Designing a minibinder against RecO

Target, the DNA repair protein RecO from the Parcubacteria group (possibly one domain): MHSTEGIILKKEPYGEADLLITILTKDFGKIKVMAQGVRKEAAKLKGHLEPLTHSAISFVIGKNFYRITSAEVKDFFIDLRGNLNKLRCAFYIVNLTDSNVFEERGDGRLFDLMHLTLERLDTVDVQNGPGLEKILFEFNAGFLHIFGLLPSPGITPESIKMAVASHFGAKYDIMGI

Starting minibinder, 77 residues: KKEEIKKILEKARKKFIEQLKNSDDEQLKDLYNIVKEHPEILNDKEKAIELFSKRAKKYDNKEKFIGFAQIFLYVVL

In silico complex, binder last:
Amino acid sequence: MHSTEGIILKKEPYGEADLLITILTKDFGKIKVMAQGVRKEAAKLKGHLEPLTHSAISFVIGKNFYRITSAEVKDFFIDLRGNLNKLRCAFYIVNLTDSNVFEERGDGRLFDLMHLTLERLDTVDVQNGPGLEKILFEFNAGFLHIFGLLPSPGITPESIKMAVASHFGAKYDIMGI
Amino acid sequence: KKEEIKKILEKARKKFIEQLKNSDDEQLKDLYNIVKEHPEILNDKEKAIELFSKRAKKYDNKEKFIGFAQIFLYVVL
């Protein structure tokens, strides 16, 4: 049995009664775990496995899949969830990570970056629009750094935006609301 | 503790929908109007996807509408 903490990135149906949960974990990289509805794990753990939560989890290696055995939410990011512009930023962060994290790596840097960024989004004053842009800039710079793709010689908002678009095809425009 | 989690998520859902309602953006108001006209989608993710996809065809530049609909599906439903 393995225990870690993670950010729930995605929840999707599997078959008629099961859920497949994508989690960026601190210790095991990005993993997919099954919550079986027949054994009531999906119903029992439902709220603890909501997308965009920070949860403590335990799982086992099953025959074909990892299987979730326990989950307990640590942070819902409540203010983040209630704010359209914060959610747009979080959705960008989650999608960028989910689309570009290739393997189950034990490197916790990406988990730490996402966790910190979601905490910053959760607490930032939404009347201060430049705060969201700064948070996204720093996330993108950290993401590029983890992948070894920081632009040289200048790290500016423009160069970081260009590098993310070039290497990952990612775009965002939180000002377009 | 299930009841506490449910209340937290419902509160966030209401805040999100209120921002759609109060938006000056045409596409955000249209997303709100779908929720208003079809409140059953708050408990039916597949129906929500169907309605949002159909409404998105109305726009030449539908990226903003699709983006907000995806956020709605991701965190509200």
């Amino acid at each position: 049995m393995h225990s870690t903490e993670g950010i729930i990135l995605k929840k999707e149906p599997y078959g008629e009664a099961d859920l497949l949960i994508t989690i960026l974990t601190k210790d095991f990289g990005k993993i997919k775990v099954m919550a079986q509805g027949v054994r009531k794990e999906a119903a029992k753990l439902k709220g603890h496995l909501e997308p965009l939560t920070h949860s403590a989890i335990s799982f086992v290696i099953g025959k074909n899949f990892y299987r979730i055995t326990s989950a307990e939410v640590k942070d819902f990011f409540i203010d983040l969830r209630g704010n359209l512009n914060k959610l747009r930023c979080a959705f960008y962060i989650v999608n960028l990570t989910d689309s570009n994290v290739f393997e189950e790596r034990g490197d916790g840097r990406l988990f730490d970056l996402m966790h910190l960024t979601l905490e910053r989004l959760d607490t930032v004053d939404v009347q201060n629009g430049p705060g969201l842009e700064k948070i996204l800039f720093e996330f993108n710079a950290g993401f590029l750094h983890i992948f070894g793709l920081l632009p040289s010689p200048g790290i500016t908002p423009e160069s970081i935006k260009m590098a993310v678009a070039s290497h990952f095809g990612a775009k965002y425009d939180i000002m377009g609301i | 503790k299930k009841e506490e989690i449910k209340k937290i998520l419902e509160k966030a859902r209401k805040k999100f929908i209120e921002q759609l309602k109060n938006s000056d953006d045409e596409q955000l108001k249209d997303l709100y109007n779908i929720v208003k006209e079809h409140p059953e989608i708050l408990n039916d993710k597949e129906k929500a996807i169907e309605l949002f996809s159909k409404r998105a065809k109305k726009y030449d530049n539908k990226e903003k509408f699709i983006g907000f609909a995806q956020i709605f599906l991701y965190v509200v439903l």

The site was mostly helical. Binder helix 1 ran from target G47 and H48 past F76, I78 and R81 to L84, while helix 5 lay against target P51, L87, R88 and F91. All structures and outcomes here were computed, and none was checked by experiment. Substitutions always refer to the binder.

1. G67→K, in helix 5, left predicted binding about the same. Neither glycine nor lysine made lasting contact with the target, and the starting sequence remained the working design.

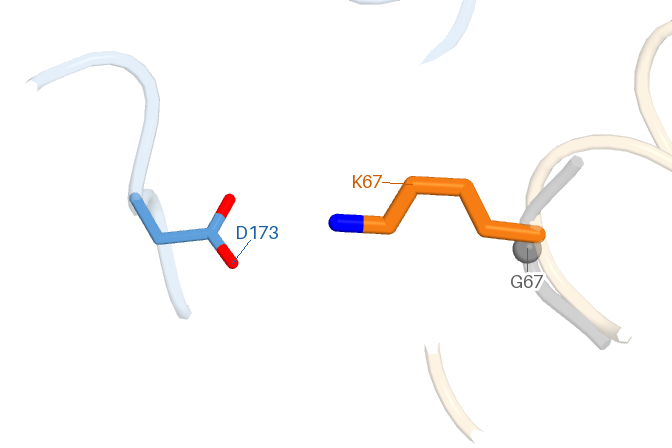
G67→K beside target D173, with the old side chain gray, the new one orange and the target blue. The close-ups each come from a single predicted structure, whose polar contacts are dashed; the description keeps to bonds found in a majority of the models.

2. I8→E, in helix 1, made little difference by the score and was not kept. Isoleucine had touched target F76 and I78, whereas glutamate reached only I78. A new contact between binder I5 and target V73 may have offset the loss.

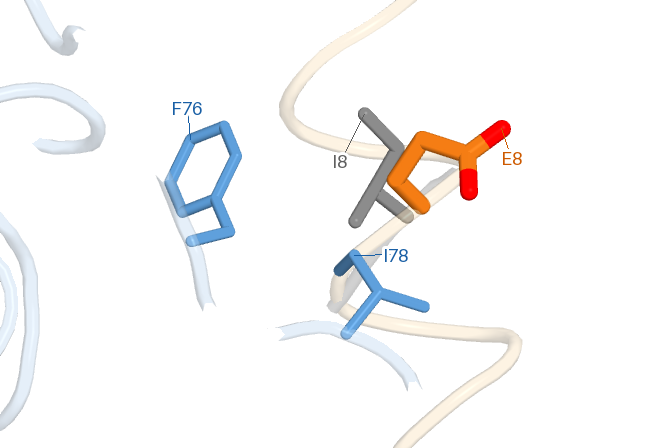
I8→E with target F76 and I78.

3. Y74→Q, in helix 5, gave a better predicted binder and entered the working design. Tyrosine had hydrogen-bonded to the backbone of target L9 and rested against L9, P51, L52 and F91. Glutamine kept target P51 and F91, added K10 and bonded to the K11 backbone instead, suggesting that a slim, flexible amide suited this strand. Elsewhere, a few packing contacts disappeared, while binder R13 and E63 formed salt bridges with target E50 and K171, respectively.

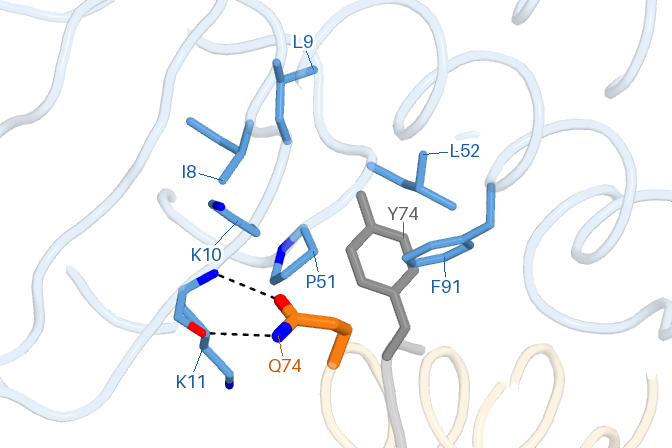
Y74→Q with target L9, K10, K11, P51, L52 and F91.

4. K1→M and K2→Y at the N-terminus, with I5→T and F16→H in helix 1, were predicted to diminish binding sharply and were discarded. No reliable pose emerged. Previously, binder K1 had paired with target E72, I5 had covered target G47, H48 and F76, and F16 had met target L84 and L87. Making two hydrophobic anchors more polar was a plausible cause, but no substitution was tested alone.

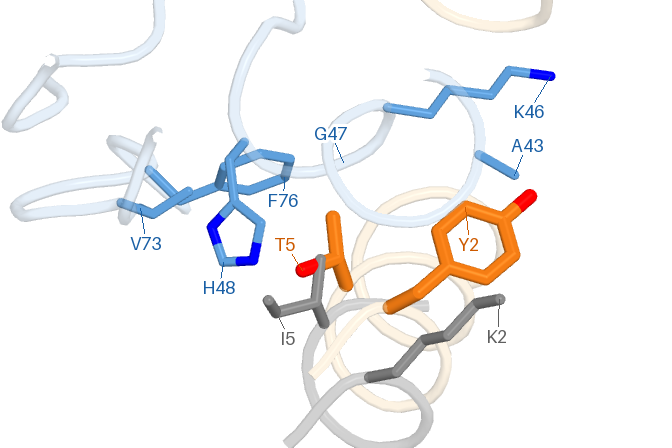
I5→T and K2→Y with target A43, G47, H48 and F76.

5. F68→T, in helix 5, was inferior by the score and was set aside. The ring had lain against target L84, R88 and I177, whereas threonine offered only a hydrogen bond to R88. The reduced nonpolar contact may have mattered, as may the loss of the bridge between binder R13 and target E50.

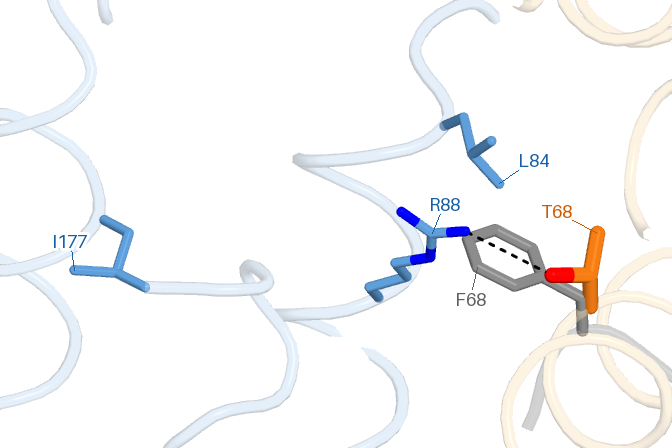
F68→T with target L84, R88 and I177.

6. With L73→I, in helix 5, predicted binding hardly moved, and the working design stood. Neither isomer engaged the target consistently.

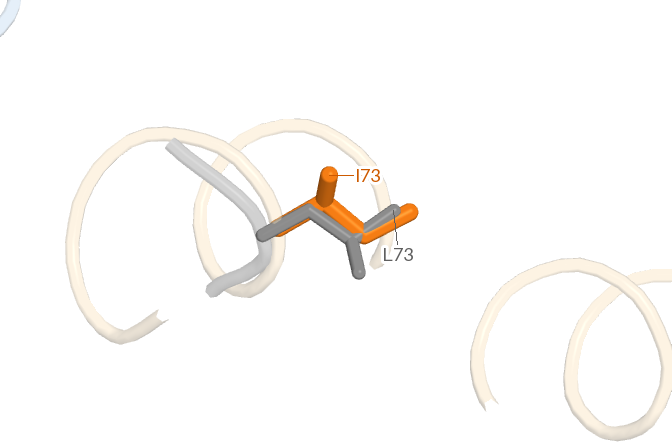
L73→I, with no target residue near enough to draw.

7. Q70→F, in helix 5, produced a poorer predicted binder and was dropped. Both side chains touched target F91, but only glutamine could hydrogen-bond to target N95, which probably favored the amide. Binder E63 also lost its salt bridge to target K171, and binder K64 came near the similarly charged target R88.

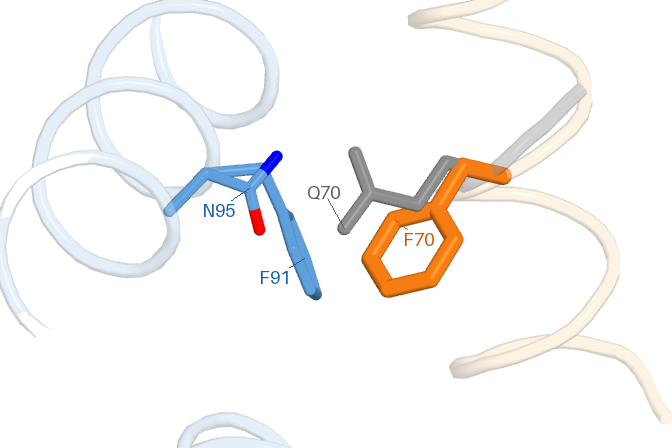
Q70→F with target F91 and N95.

8. A12→P, in helix 1, was predicted to boost binding and was carried forward. Alanine had touched only target R81, while proline reached I78 as well. Binder L28 also gained contact with target L84, although binder K1 lost its salt bridge. Proline usually strains a helix, but here the packing of its compact ring may have outweighed that cost.

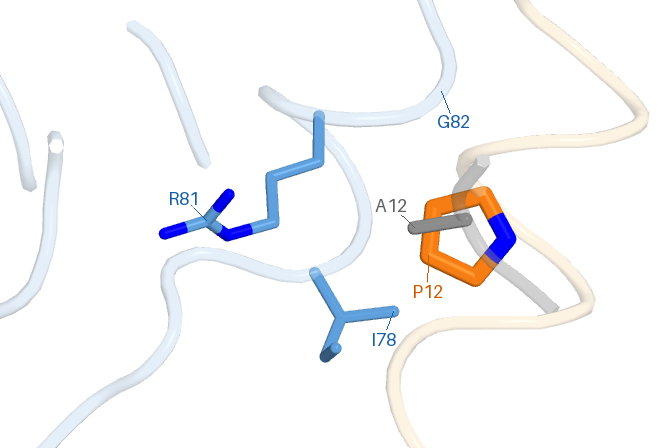
A12→P with target I78, R81 and G82.

9. This round combined I5→P in helix 1, L28→D and I34→V in helix 2, and F68→T in helix 5. The result was superior by the score and became the working design. Proline preserved the contacts with target G47, H48 and F76, and binder position 34 stayed out of the interface. Aspartate exchanged packing against target L84 for a salt bridge to target R88, to which threonine also hydrogen-bonded. Since F68→T alone had been unfavorable in round 5, either its new surroundings suited it or the other substitutions outweighed it.

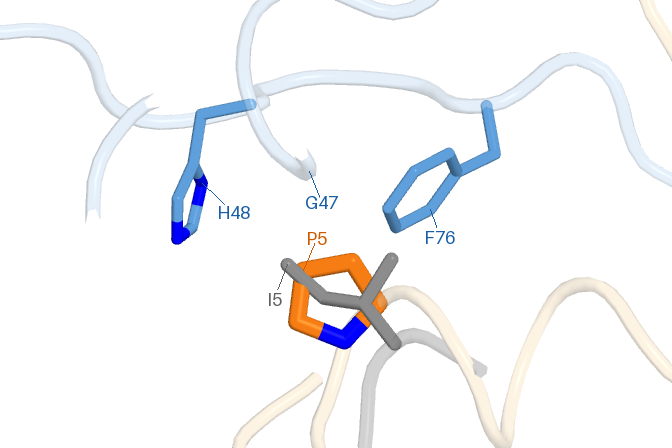
I5→P with target G47, H48 and F76.

10. Q19→V, in helix 1, made a poorer predicted binder and was not adopted. Valine still touched target L84 but could not reproduce glutamine's hydrogen bonds to the backbone of target G82 and L84. Those bonds may have helped seat the helix, since binder P12 lost contact with target I78, and binder L20 with target L84.

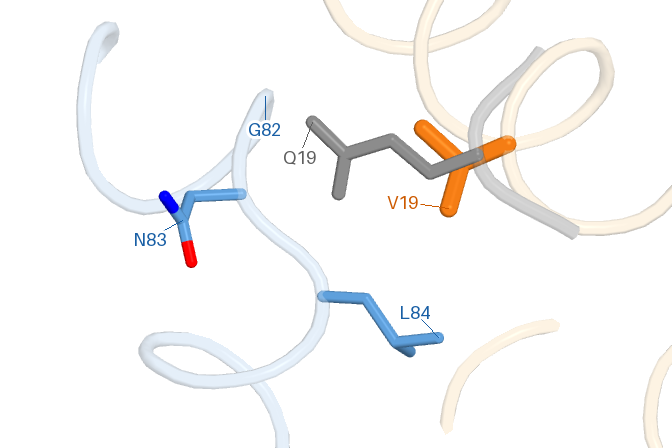
Q19→V with target G82, N83 and L84.

11. D28→E, in helix 2, came out about level by the score, so aspartate stayed. Glutamate kept the salt bridge to target R88 and added contact with target L84, while binder I8 slipped off target I78. The charge seemed to matter more than the chain length.

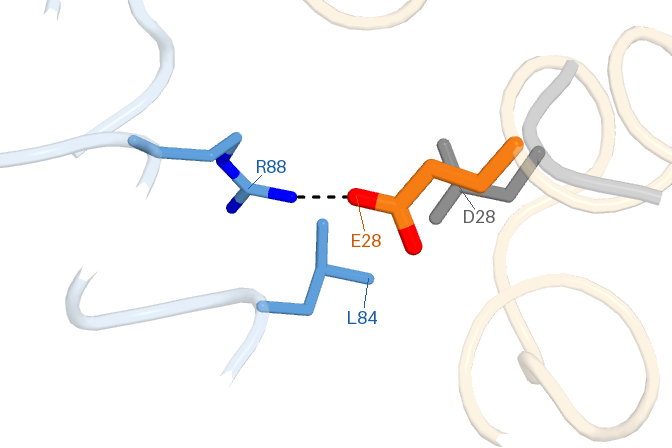
D28→E with target L84 and R88.

12. L20→R in helix 1, with E63→N, K64→H and I71→W in helix 5, gave a far poorer predicted binder and was rejected. The pose changed, bringing binder positions 63 and 64 near target G47. Arginine lost leucine's contact with target L84, and tryptophan merely grazed target K11, whereas isoleucine had nestled among target L87, R88 and F91. The indole may have been too bulky, though its effect could not be separated from the others.

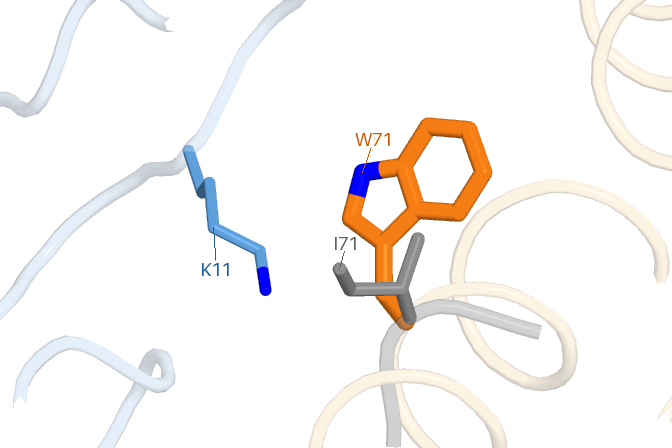
I71→W with target K11, the old binder overlaid on the new pose.

13. Together, F16→L and Q19→R in helix 1 and E63→D and T68→D in helix 5 were predicted to diminish binding, and none was kept. Leucine retained contact with target L84 and L87, and binder D68 formed a salt bridge to target R88. However, binder R19 lost the backbone hydrogen bonds and put positive charge near that same arginine, while binder D63 no longer reached target I174. These losses presumably outweighed the new bridge.

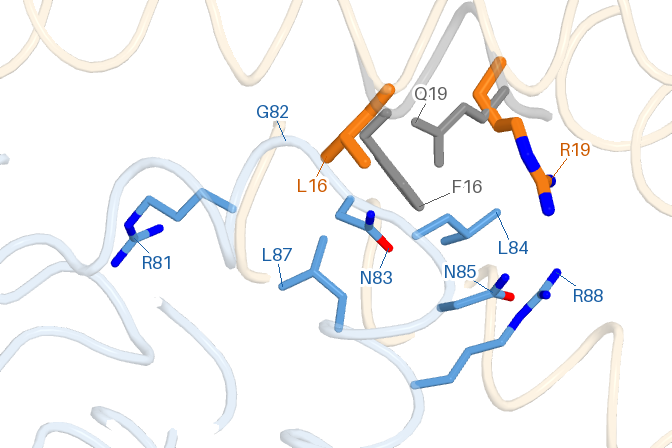
F16→L and Q19→R with target G82, L84, L87 and R88.

14. L9→R, in helix 1, was far inferior by the score and was discarded. Leucine had fitted against target E50, F76 and R81. Arginine formed a salt bridge to E50 but gave up the other two and approached the positive target K11 and K46. Binder R13 lost its own bridge to E50, and binder Q70 lost target F91 and N95. An ion pair apparently could not replace hydrophobic packing here.

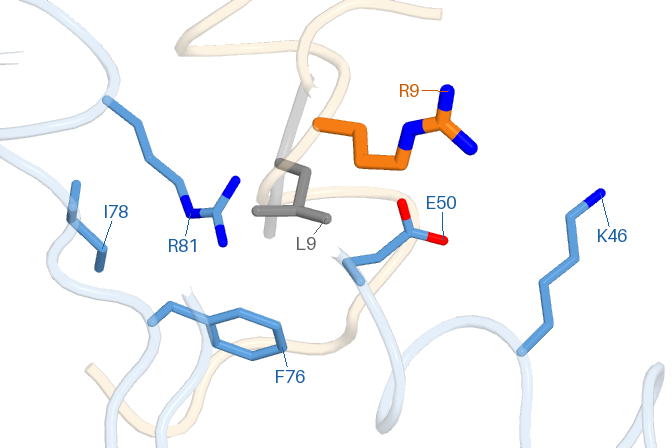
L9→R with target K46, E50, F76 and R81.

15. R13→Y, Q19→T and N22→D in helix 1, plus Q70→E in helix 5, were predicted to diminish binding greatly, leaving the working design unchanged. Tyrosine lost the salt bridge to target E50, threonine lost the bonds to the target backbone, and glutamate disengaged from target F91 and N95. Binder position 22 had no stable contact either way. Several polar links vanished together, so none could be blamed alone.

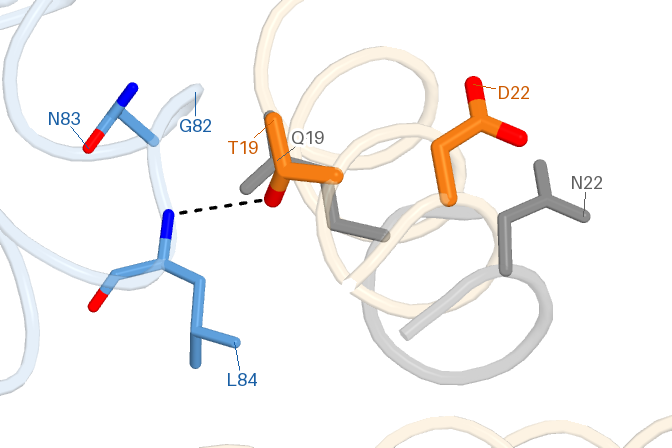
Q19→T and N22→D with target G82, N83 and L84.

16. K15→L, in helix 1, yielded a comparable predicted binder and was not retained. Both residues leaned on target G82, suggesting that this contact did not depend on charge.

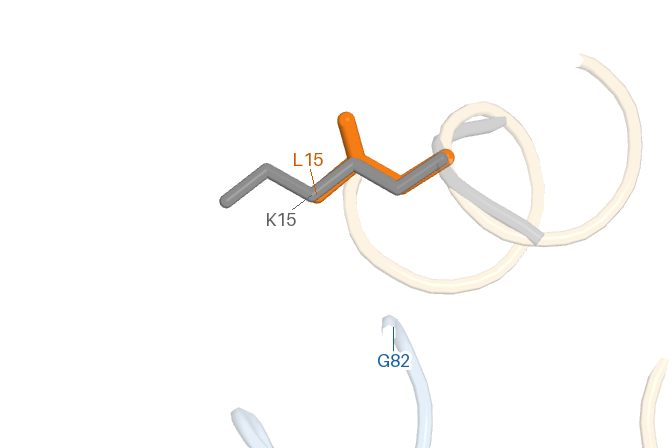
K15→L with target G82.

17. P12→R, in helix 1, gave a much poorer predicted binder, so proline remained. Arginine kept contact with target I78 and R81 and even added a hydrogen bond to the I78 backbone, so its own contacts did not explain the drop. Indirect effects may have contributed: binder R13 approached the positive target K11, and binder L20 left target L84.

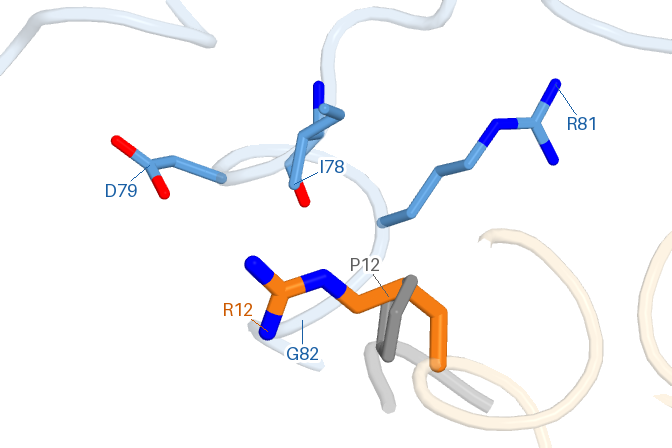
P12→R with target I78, D79, R81 and G82.

The best design came from round 9 and was a far better predicted binder than the start, with a confidently modelled interface. It carried I5→P, A12→P, L28→D, I34→V, F68→T and Y74→Q.

Final sequence: KKEEPKKILEKPRKKFIEQLKNSDDEQDKDLYNVVKEHPEILNDKEKAIELFSKRAKKYDNKEKFIGTAQIFLQVVL

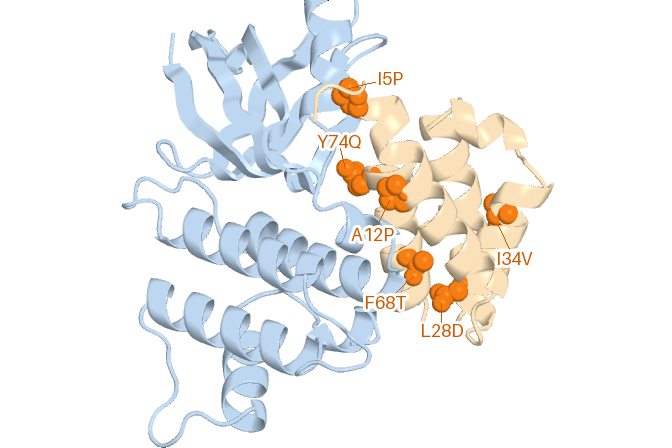
The final complex, with the target pale blue, the binder pale orange and side chains that differ from the start as orange spheres.

Overall, the predictions favored nonpolar side chains along binder helix 1: proline or isoleucine at 5 and leucine at 9 against target F76, compact proline at 12 against target I78 and R81, and F16 and L20 against target L84. In helix 5, binder I71 covered target L87 and F91. The evidence for positions 5, 16, 20 and 71 came only from contacts and combined substitutions.

Around this packing, the predictions favored specific polar partners: glutamines at binder 19 and 74 for the target backbone, glutamine at 70 for target N95 and, less certainly, arginine at 13 for target E50 and either acid at 28 for target R88. They disfavored arginine at binder 9 or 12, hydrophobic replacements for binder Q19 or Q70, and F68→T on its own.